# Changing a nanobody against toxin ParE1/3/4

The target is toxin ParE1/3/4 from Rhodobacterales: MRLRPRARADLLAIRDWGTERWGEDRAKEFLEGLIEAIERLEAHPEMGRPREAFGAGLRSIRHRGYVIFYEIDGGRPVIVAVIHERRNLAALQFGDALESE

The starting nanobody, numbered sequentially along its chain: QVQLVESGGGLVQPGRSLRLSCAASGYDIEDDRSAWYRQAPGKQRELVASIFVLGLTNYADSVKGRFTISRDNGKNTVYLQMNSLKPEDTAVYYCNVYPYRYWGQGTQVTVSS

Here is the predicted structure of the unmutated complex.
């Protein structure tokens, strides 16, 4: 799978937060579920919802309270960010994050 | 073309150790799930160990505490360190890289007196 630096950092933060909140075993299980959802995108890159308002060519899928933002490059998904659904998504600017990383 | 080449199998006595290697070419394994499976004669292929992105690992109950999966991204290689080997570990061991479902040819591990 192909992860932008922001997406990698998001997954690590989710692991760390989940470990503190639920303990290592439950956090590991939750993170594995997110990773498996991302792995399914390799087989079906266009399964996600178009999210053009957040960036040209951007798409998303949802998994257990998180939104997984990605784009398609060379027929393969590139994961841009993994963000909790209750966060104000309209205030996010993925263009700057992609360029800075 | 993607190739996976397993090595490190052999005949060993019970209680000894082996280290299996799975060298990948034509594909970078860094962020993909990699796994070791084994198949004994007359049995179904079973998952032994897996390693995910961020270094998360899972093990079959029968090998927990004895086997360790690891990955060296610089060498594009996945390893299985097998300690305290038992006759029940005798099988052909296969590596696999997901999601492309590439498989190696297998390497024989035989544990007997």
């Amino acid at each position: 799978m192909r992860l932008r630096p922001r997406a990698r950092a998001d997954l690590l933060a989710i692991r760390d937060w989940g470990t503190e909140r639920w303990g290592e075993d439950r956090a590991k299980e939750f993170l594995e579920g997110l990773i498996e959802a991302i792995e399914r995108l390799e087989a079906h890159p266009e399964m996600g919802r178009p999210r053009e308002a957040f960036g040209a060519g951007l798409r998303s899928i949802r998994h257990r309270g998180y939104v997984i933002f990605y784009e398609i490059d060379g027929g393969r998904p590139v994961i841009v960010a993994v963000i909790h659904e209750r966060r104000n998504l309209a205030a996010l600017q993925f263009g700057d994050a992609l360029e800075s990383e | 073309q993607v190739q996976l080449v397993e090595s490190g199998g052999g005949l060993v006595q019970p209680g000894r150790s082996l280290r299996l290697s799975c060298a990948a070419s034509g594909y970078d394994i860094e962020d993909d799930r990699s796994a070791w499976y084994r198949q004994a004669p007359g049995k179904q292929r079973e998952l032994v160990a897996s390693i995910f992105v961020l270094g998360l690992t899972n093990y079959a109950d029968s090998v927990k505490g004895r086997f360790t999966i690891s990955r060296d991204n610089g060498k594009n290689t996945v390893y299985l360190q097998m300690n305290s080997l038992k006759p029940e570990d005798t099988a052909v061991y296969y590596c696999n890289v997901y999601p492309y479902r590439y498989w190696g040819q297998g390497t024989q591990v035989t544990v007997s007196s």

All structures here, and all judgments of whether a change helps, harms or spares binding, are computed rather than measured.

## Leucine for Arg33, glutamine for Leu54 and Tyr100

The first candidate puts leucine in place of Arg33 (CDR1) and glutamine in place of Leu54 (CDR2) and Tyr100 (CDR3). The starting nanobody has no reliable pose, so its contacts are unknown. The prediction classes this variant as affinity-lowering. It also lacks a dependable pose, and the starting design remains the current lead.

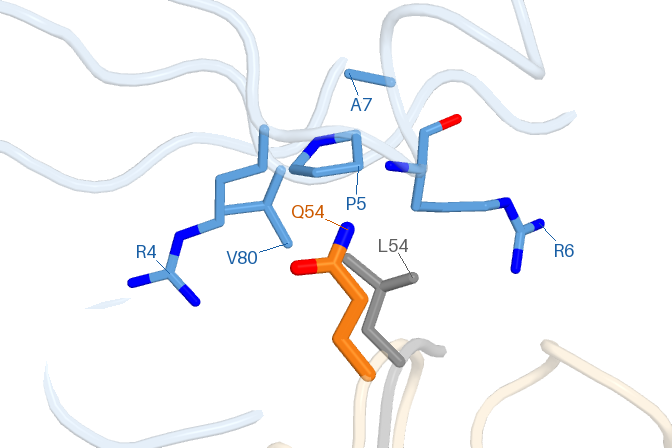
Glutamine replaces Leu54 near target Arg4, Pro5 and Arg6, with the old binder laid onto the new pose (old side chain gray, new orange, target residues blue). Throughout, dashed lines are the polar contacts of just the one model drawn; a bond that most other predictions lack is treated as absent in the text.

## Tyrosine for Pro99

Tyrosine in place of Pro99 puts an aromatic ring in CDR3, where no contacts can yet be assigned. The change is predicted to impair binding and is dropped. The pose stays unsettled, offering no explanation.

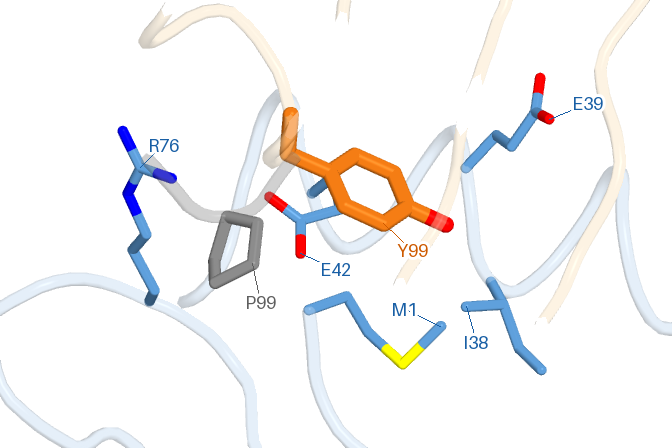
Tyrosine replaces Pro99 near target Glu39, Glu42 and Arg76, with the old binder laid onto the new pose.

## Phenylalanine for Tyr98, valine for Pro99

Phenylalanine in place of Tyr98 removes a hydroxyl, while valine in place of Pro99 frees the CDR3 backbone. Neither original has a known partner. Modelled recognition of the target is poorer. Again no trustworthy pose emerges, and the starting design stays.

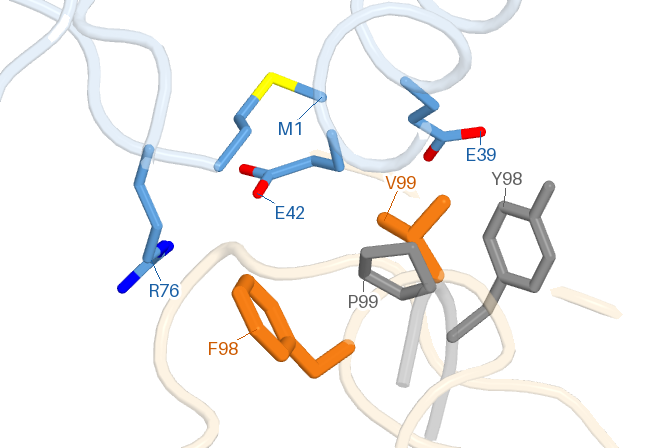
Phenylalanine replaces Tyr98 and valine replaces Pro99, near target Glu39, Glu42 and Arg76.

## Alanine for Val53, arginine for Tyr100

This candidate has alanine in place of Val53 (CDR2) and arginine in place of Tyr100, both without assigned contacts. It is predicted to be a better binder and becomes the current lead. A pose now emerges, with Ala53 against the toxin's Met1 and Arg100 making no lasting contact. Added positive charge might suit the toxin's glutamates, but the two effects cannot be separated.

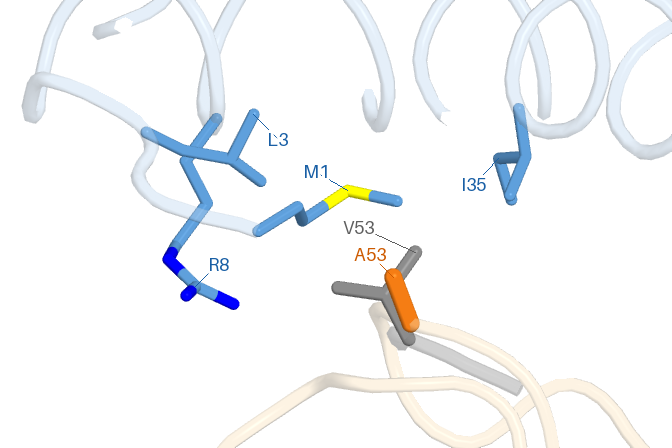
Alanine replaces Val53 near target Met1, Leu3, Arg8 and Ile35.

## Alanine for Phe52, aspartate for Gly55, lysine for Pro99

CDR2 receives alanine in place of Phe52 and aspartate in place of Gly55, and CDR3 lysine in place of Pro99. Phe52 rests on the toxin's Glu32 and Ile35, Pro99 rests on its Glu42, and Gly55 has no regular partner. The predicted grip tightens greatly, making this the current lead.

Ala52 only grazes target Ile35 and Glu39, and neither Asp55 nor Lys99 holds a contact. Elsewhere, binder Leu54 trades target Arg8 for Leu31, and binder Leu56 reaches target Ile35. Binder Arg33 loses its salt bridge to target Glu36, and binder Asn58 its hydrogen bond to target Lys28. Removing the ring may let the leucines settle onto a hydrophobic helical surface, though no single change can take the credit.

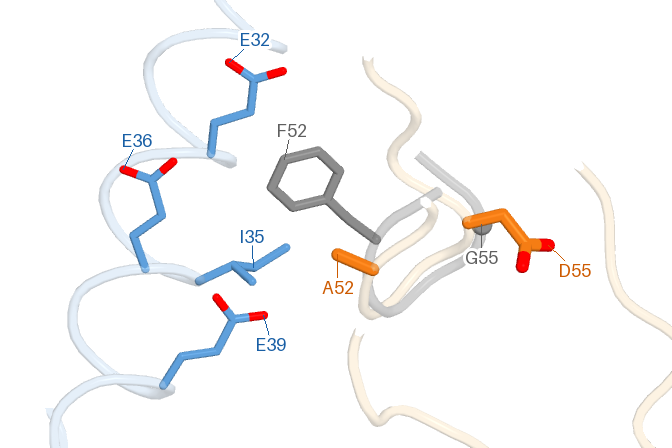
Alanine replaces Phe52 and aspartate replaces Gly55, near target Glu32, Ile35 and Glu39.

## Asparagine for Arg33, histidine for Tyr98

Asparagine in place of Arg33 alters a residue that lies against target Glu39 and forms a salt bridge with it. Histidine in place of Tyr98 alters one that packs against and hydrogen-bonds to target Glu42. The variant is computed to be affinity-lowering and is set aside. Both new side chains only brush the toxin. Binder Lys99 picks up Glu39, apparently without making up for the lost bonds.

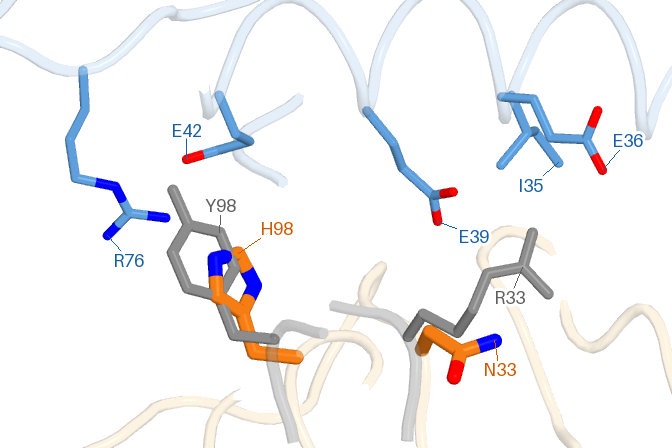
Asparagine replaces Arg33 and histidine replaces Tyr98, near target Glu39, Glu42 and Arg76.

## Glutamate for Asp32

Glutamate in place of Asp32 lengthens a CDR1 side chain that hydrogen-bonds to the backbone of target Met1 and sits near the like-charged target Glu42. Predicted binding hardly moves, so the current lead stands. Glutamate keeps both features and forms a salt bridge with target Arg76, while binder Glu30 pairs with target Arg8. Binder Ala53 leaves Met1, so gains and losses may cancel.

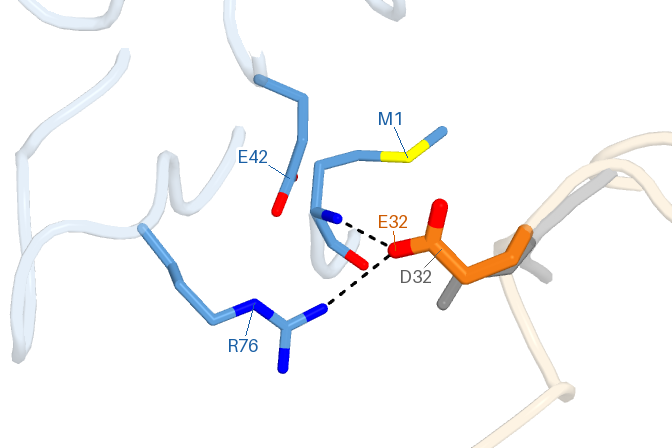
Glutamate replaces Asp32 near target Met1, Glu42 and Arg76.

## Tyrosine for Arg33, valine for Ala52

Here tyrosine stands in place of Arg33, the partner of target Glu39, and valine in place of Ala52, which skims target Ile35 and Glu39. Modelled recognition is much poorer, and neither change is kept. Val52 packs against Ile35, but Tyr33 finds no partner, and binder Leu56 slips off target Lys28 and Glu32. Binder Leu54 and Asn58 regain the contacts they had alongside Phe52, suggesting that bulk at 52 pushes CDR2 back. Losing arginine may matter as much.

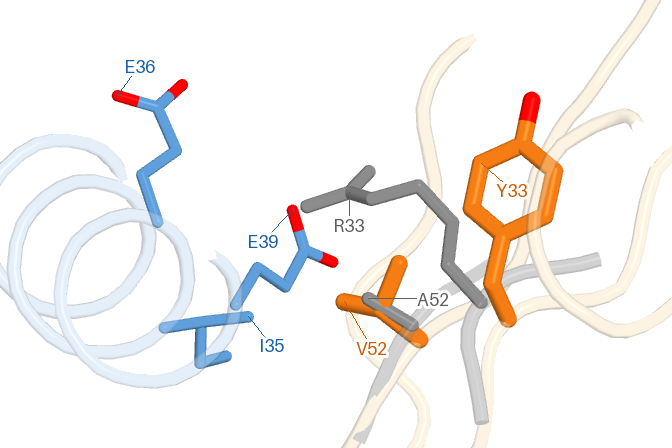
Tyrosine replaces Arg33 and valine replaces Ala52, near target Ile35, Glu36 and Glu39.

## Serine for Ala52

Serine in place of Ala52 adds only a hydroxyl beside target Ile35 and Glu39. The prediction is a far worse binder, and alanine stays. No reliable pose remains. A polar group may be costly to bury against isoleucine, although alanine's light contacts hardly explain so large an effect.

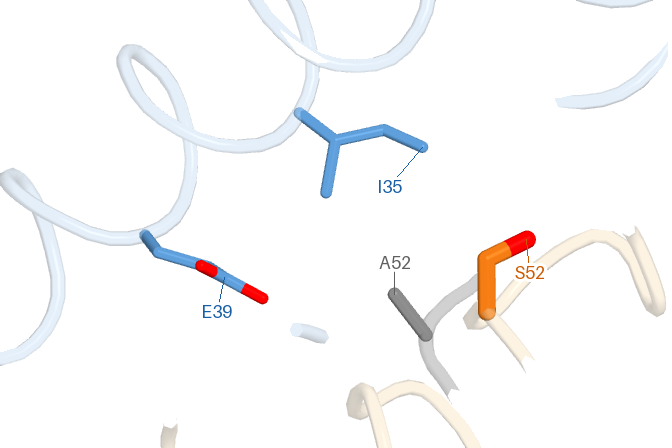
Serine replaces Ala52 near target Ile35 and Glu39.

## Proline for Ala52

Proline in place of Ala52 tests the same lightly touching position with a nonpolar ring. The predicted grip loosens sharply, and the change is discarded. The pose again becomes uncertain. Proline restricts the backbone and lacks an amide hydrogen, so it may distort the start of CDR2.

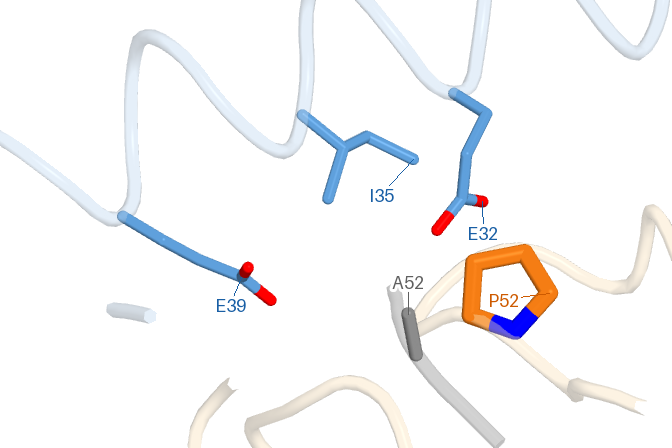
Proline replaces Ala52 near target Glu32, Ile35 and Glu39.

## Alanine for Asp31, leucine for Arg33

Alanine in place of Asp31 and leucine in place of Arg33 neutralize two CDR1 residues, which form salt bridges with target Arg8 and Glu39 respectively. The variant is modelled as strongly affinity-lowering and goes no further. It has no dependable pose, plausibly because these opposite charges together orient the loop.

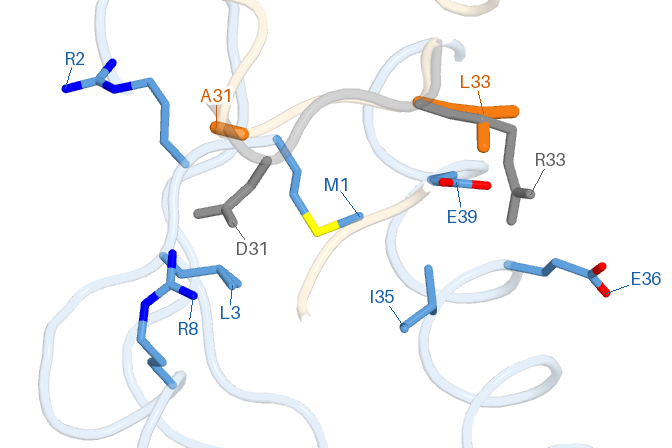
Alanine replaces Asp31 and leucine replaces Arg33 near target Arg8 and Glu39, with the variant laid onto the earlier design's pose.

## Tyrosine for Asp32

Tyrosine in place of Asp32 removes the charge near target Glu42, along with the carboxylate that bonds to the backbone of target Met1. The change is expected to impair binding and is not adopted. Tyrosine merely brushes target Met1 and Arg76. Binder Asp31 gains a backbone hydrogen bond to Met1 but loses its salt bridge to target Arg8, a disturbance that probably outweighs any relief from repulsion.

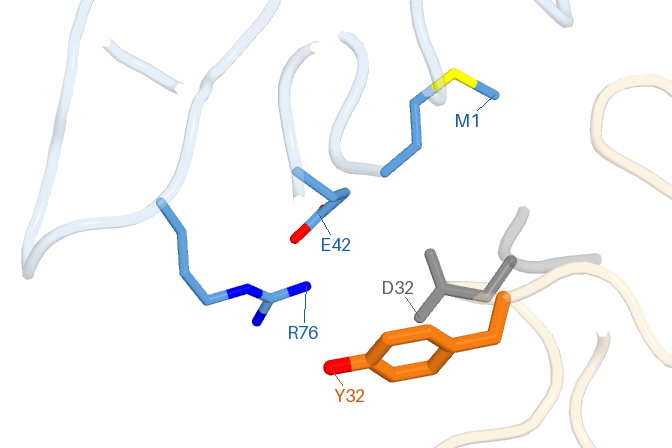
Tyrosine replaces Asp32 near target Met1, Glu42 and Arg76.

## Tryptophan for Asp32, valine for Leu54

Tryptophan in place of Asp32, the partner of target Met1, comes with valine in place of Leu54, which nestles against target Leu11, Leu12 and Leu31. Predicted recognition is essentially intact, and the current lead is retained. Trp32 keeps the hydrogen bond to Met1's backbone and lies against Met1 and target Arg76, while the shorter Val54 loses Leu31. The contrast with tyrosine suggests that the hydrogen bond matters more than the charge, though two effects may be offsetting each other.

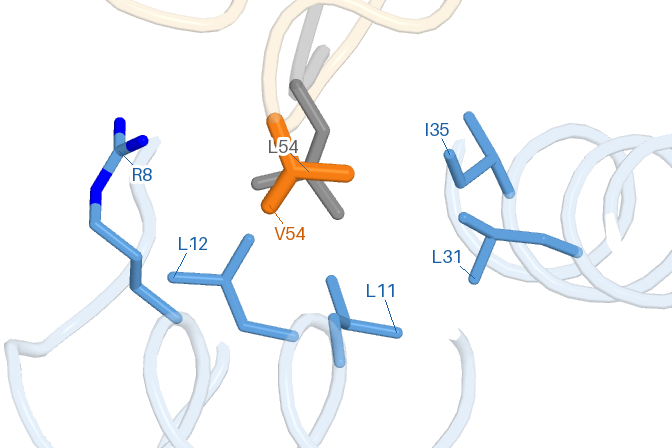
Valine replaces Leu54 near target Leu11, Leu12 and Leu31.

## Glycine for Tyr98

Glycine in place of Tyr98 deletes the side chain that leans on and hydrogen-bonds to target Glu42. The result is a better predicted binder, which becomes the current lead. Gly98 makes no lasting contact itself. However, binder Tyr27 now packs against and hydrogen-bonds to target Arg76, and binder Glu30 pairs with target Arg8, while binder Ala53 leaves target Met1. The added space or flexibility may let CDR1 seat better, which histidine's ring might not have allowed.

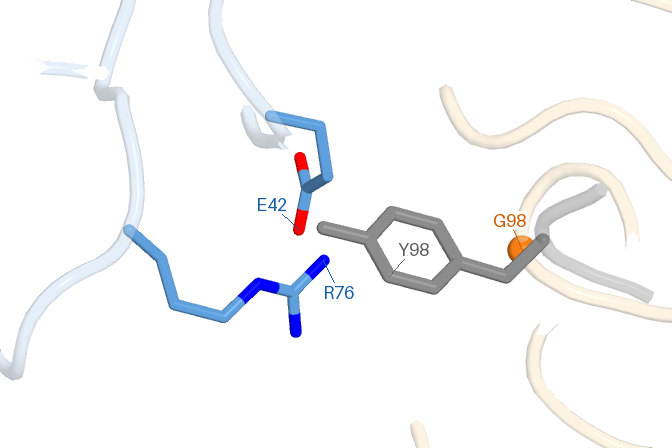
Glycine replaces Tyr98 near target Glu42 and Arg76.

## Phenylalanine for Asp31

This candidate has phenylalanine in place of Asp31, which now touches target Arg2 and Leu3, hydrogen-bonds to the Leu3 backbone and pairs with target Arg8. The modelled grip loosens drastically, so aspartate stays. No credible pose survives, probably because a bulky nonpolar ring can supply neither polar bond.

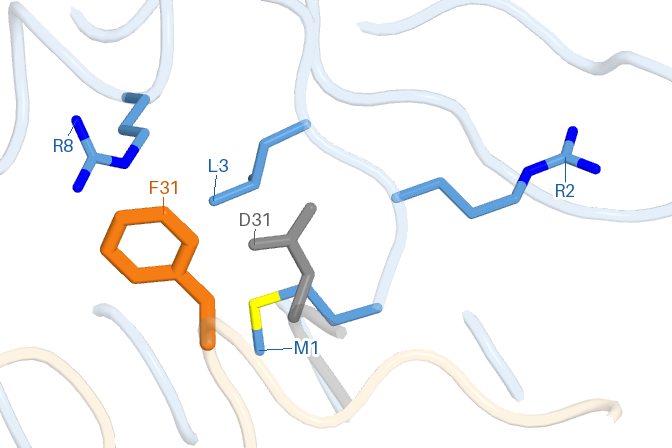
Phenylalanine replaces Asp31 near target Arg2, Leu3 and Arg8.

## Tryptophan for Tyr27, isoleucine for Arg33

Tryptophan in place of Tyr27 and isoleucine in place of Arg33 alter the CDR1 partners of target Arg76 and Glu39 respectively. The prediction marks the variant as strongly affinity-lowering, and it is dropped. Trp27 still lies against Arg76 but without the hydrogen bond, and Ile33 scarcely reaches Glu39. Binder Asp31 loses its bond to target Leu3, and binder Asp32 loses a salt bridge it has with Arg76 in the current lead. The loop's polar contacts seem to depend on one another.

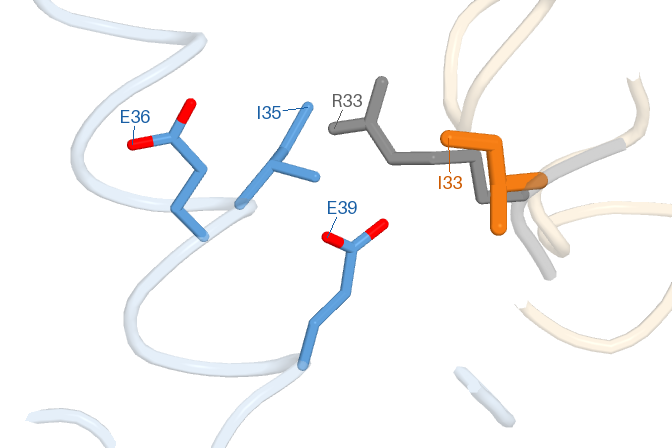
Isoleucine replaces Arg33 near target Ile35, Glu36 and Glu39.

## Lysine for Arg33, aspartate for Leu56, asparagine for Lys99

The changes are lysine in place of Arg33, aspartate in place of Leu56 and asparagine in place of Lys99. Arg33 and Lys99 both pair with target Glu39, and Leu56 covers target Lys28, Leu31, Glu32 and Ile35. The combination is predicted to impair binding severely and is not kept.

Both bridges to Glu39 vanish, even though position 33 stays positive, and binder Tyr27 leaves target Arg76. Asp56 pairs with Lys28 but abandons Leu31 and Ile35 and meets the like charge of Glu32. One new salt bridge seems a poor exchange for these losses.

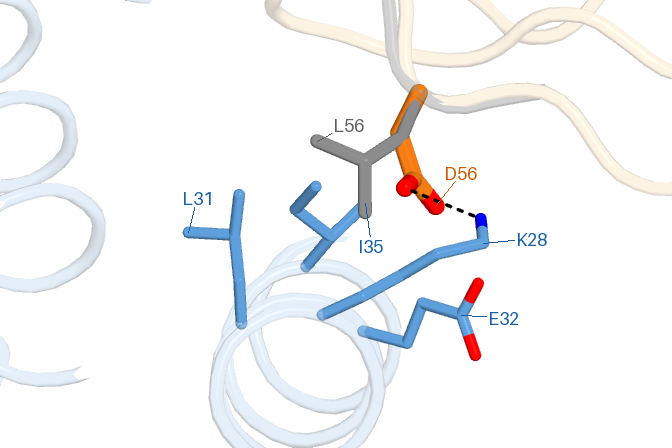
Aspartate replaces Leu56 near target Lys28, Leu31, Glu32 and Ile35.

## Glutamate for Asp32 alongside Gly98

Glutamate in place of Asp32 returns in a background where aspartate already pairs with target Arg76 and bonds to the backbone of target Met1. Computed recognition is about the same, and the current lead holds. Glutamate reproduces these contacts and stays near target Glu42, while binder Tyr27 loses its packing against Arg76. The extra length appears to add nothing.

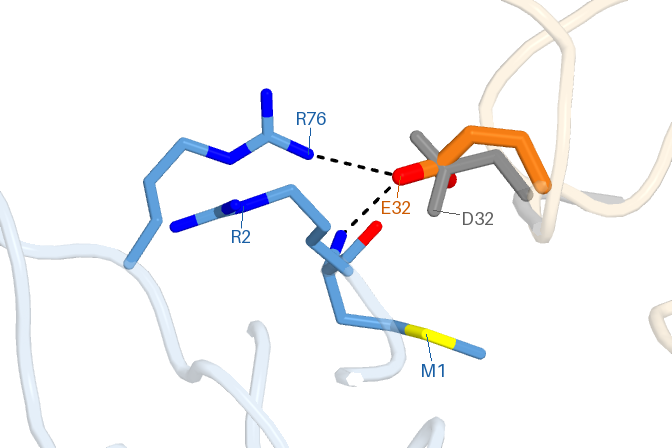
Glutamate replaces Asp32 near target Met1, Arg2 and Arg76.

## Methionine for Asp31

Methionine in place of Asp31 offers a flexible, uncharged chain where aspartate engages target Arg2, Leu3 and Arg8. The candidate is predicted to be a much worse binder and is set aside. Met31 shifts to target Met1, packing against it and making a backbone hydrogen bond. Binder Glu30 loses target Arg8, and binder Tyr27 loses target Arg76. Since flexibility does not rescue the position, the carboxylate itself probably anchors CDR1.

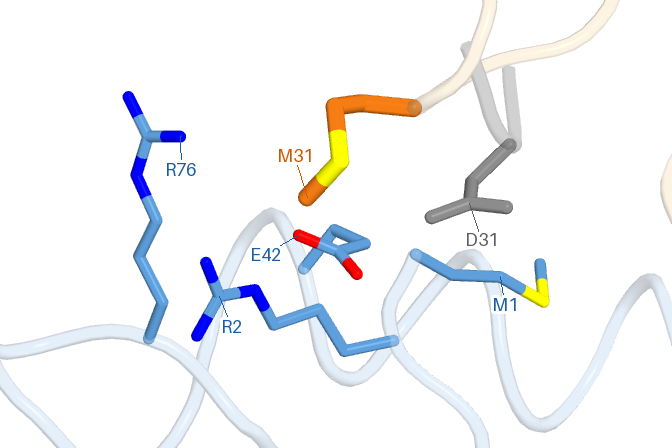
Methionine replaces Asp31 near target Met1 and Arg2, with the old binder laid onto the new pose.

## What the target wants from a binder

The best design overall carries Ala52, Ala53, Asp55, Gly98, Lys99 and Arg100: QVQLVESGGGLVQPGRSLRLSCAASGYDIEDDRSAWYRQAPGKQRELVASIAALDLTNYADSVKGRFTISRDNGKNTVYLQMNSLKPEDTAVYYCNVGKRRYWGQGTQVTVSS

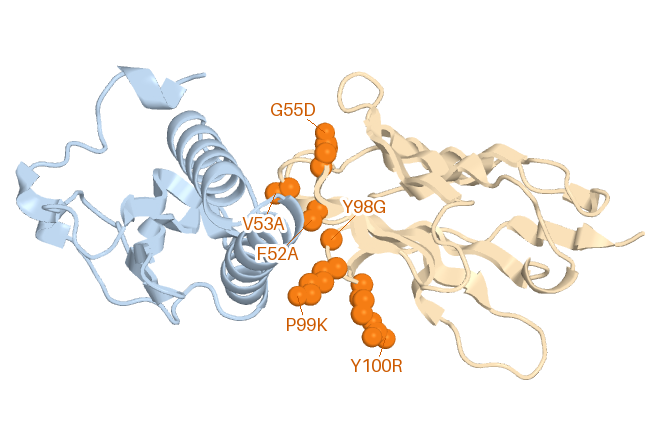
The final complex shows the target in pale blue and the binder in pale orange, with side chains that differ from the start as orange spheres.

This design is predicted to bind far better than the start, although its modelled interface is only moderately certain.

In CDR1, the predictions favor acids facing the toxin's N-terminal region. Binder Asp31 bonds to the backbone of target Leu3 and joins binder Glu30 at target Arg8. Position 32 is more tolerant, apparently provided it still hydrogen-bonds to the backbone of target Met1. Binder Tyr27 supplies both a ring and a hydrogen bond for target Arg76.

The toxin's acidic helix face is matched by positive charges, with binder Arg33 and Lys99 at target Glu39 and binder Arg101 at target Glu42. Every candidate lacking Arg33 fares worse, though each also carries other changes.

In CDR2, the predictions favor nonpolar side chains. Binder Leu54 covers target Leu11, Leu12 and Leu31, while binder Leu56 covers Leu31 and, with binder Ala53, target Ile35. Alanine at binder position 52 and glycine at 98 seem to help by leaving room for others.

The predictions argue against nonpolar replacements for Asp31, against serine, proline or added bulk at 52, and, less directly, against surrendering Arg33 or putting an acid at 56.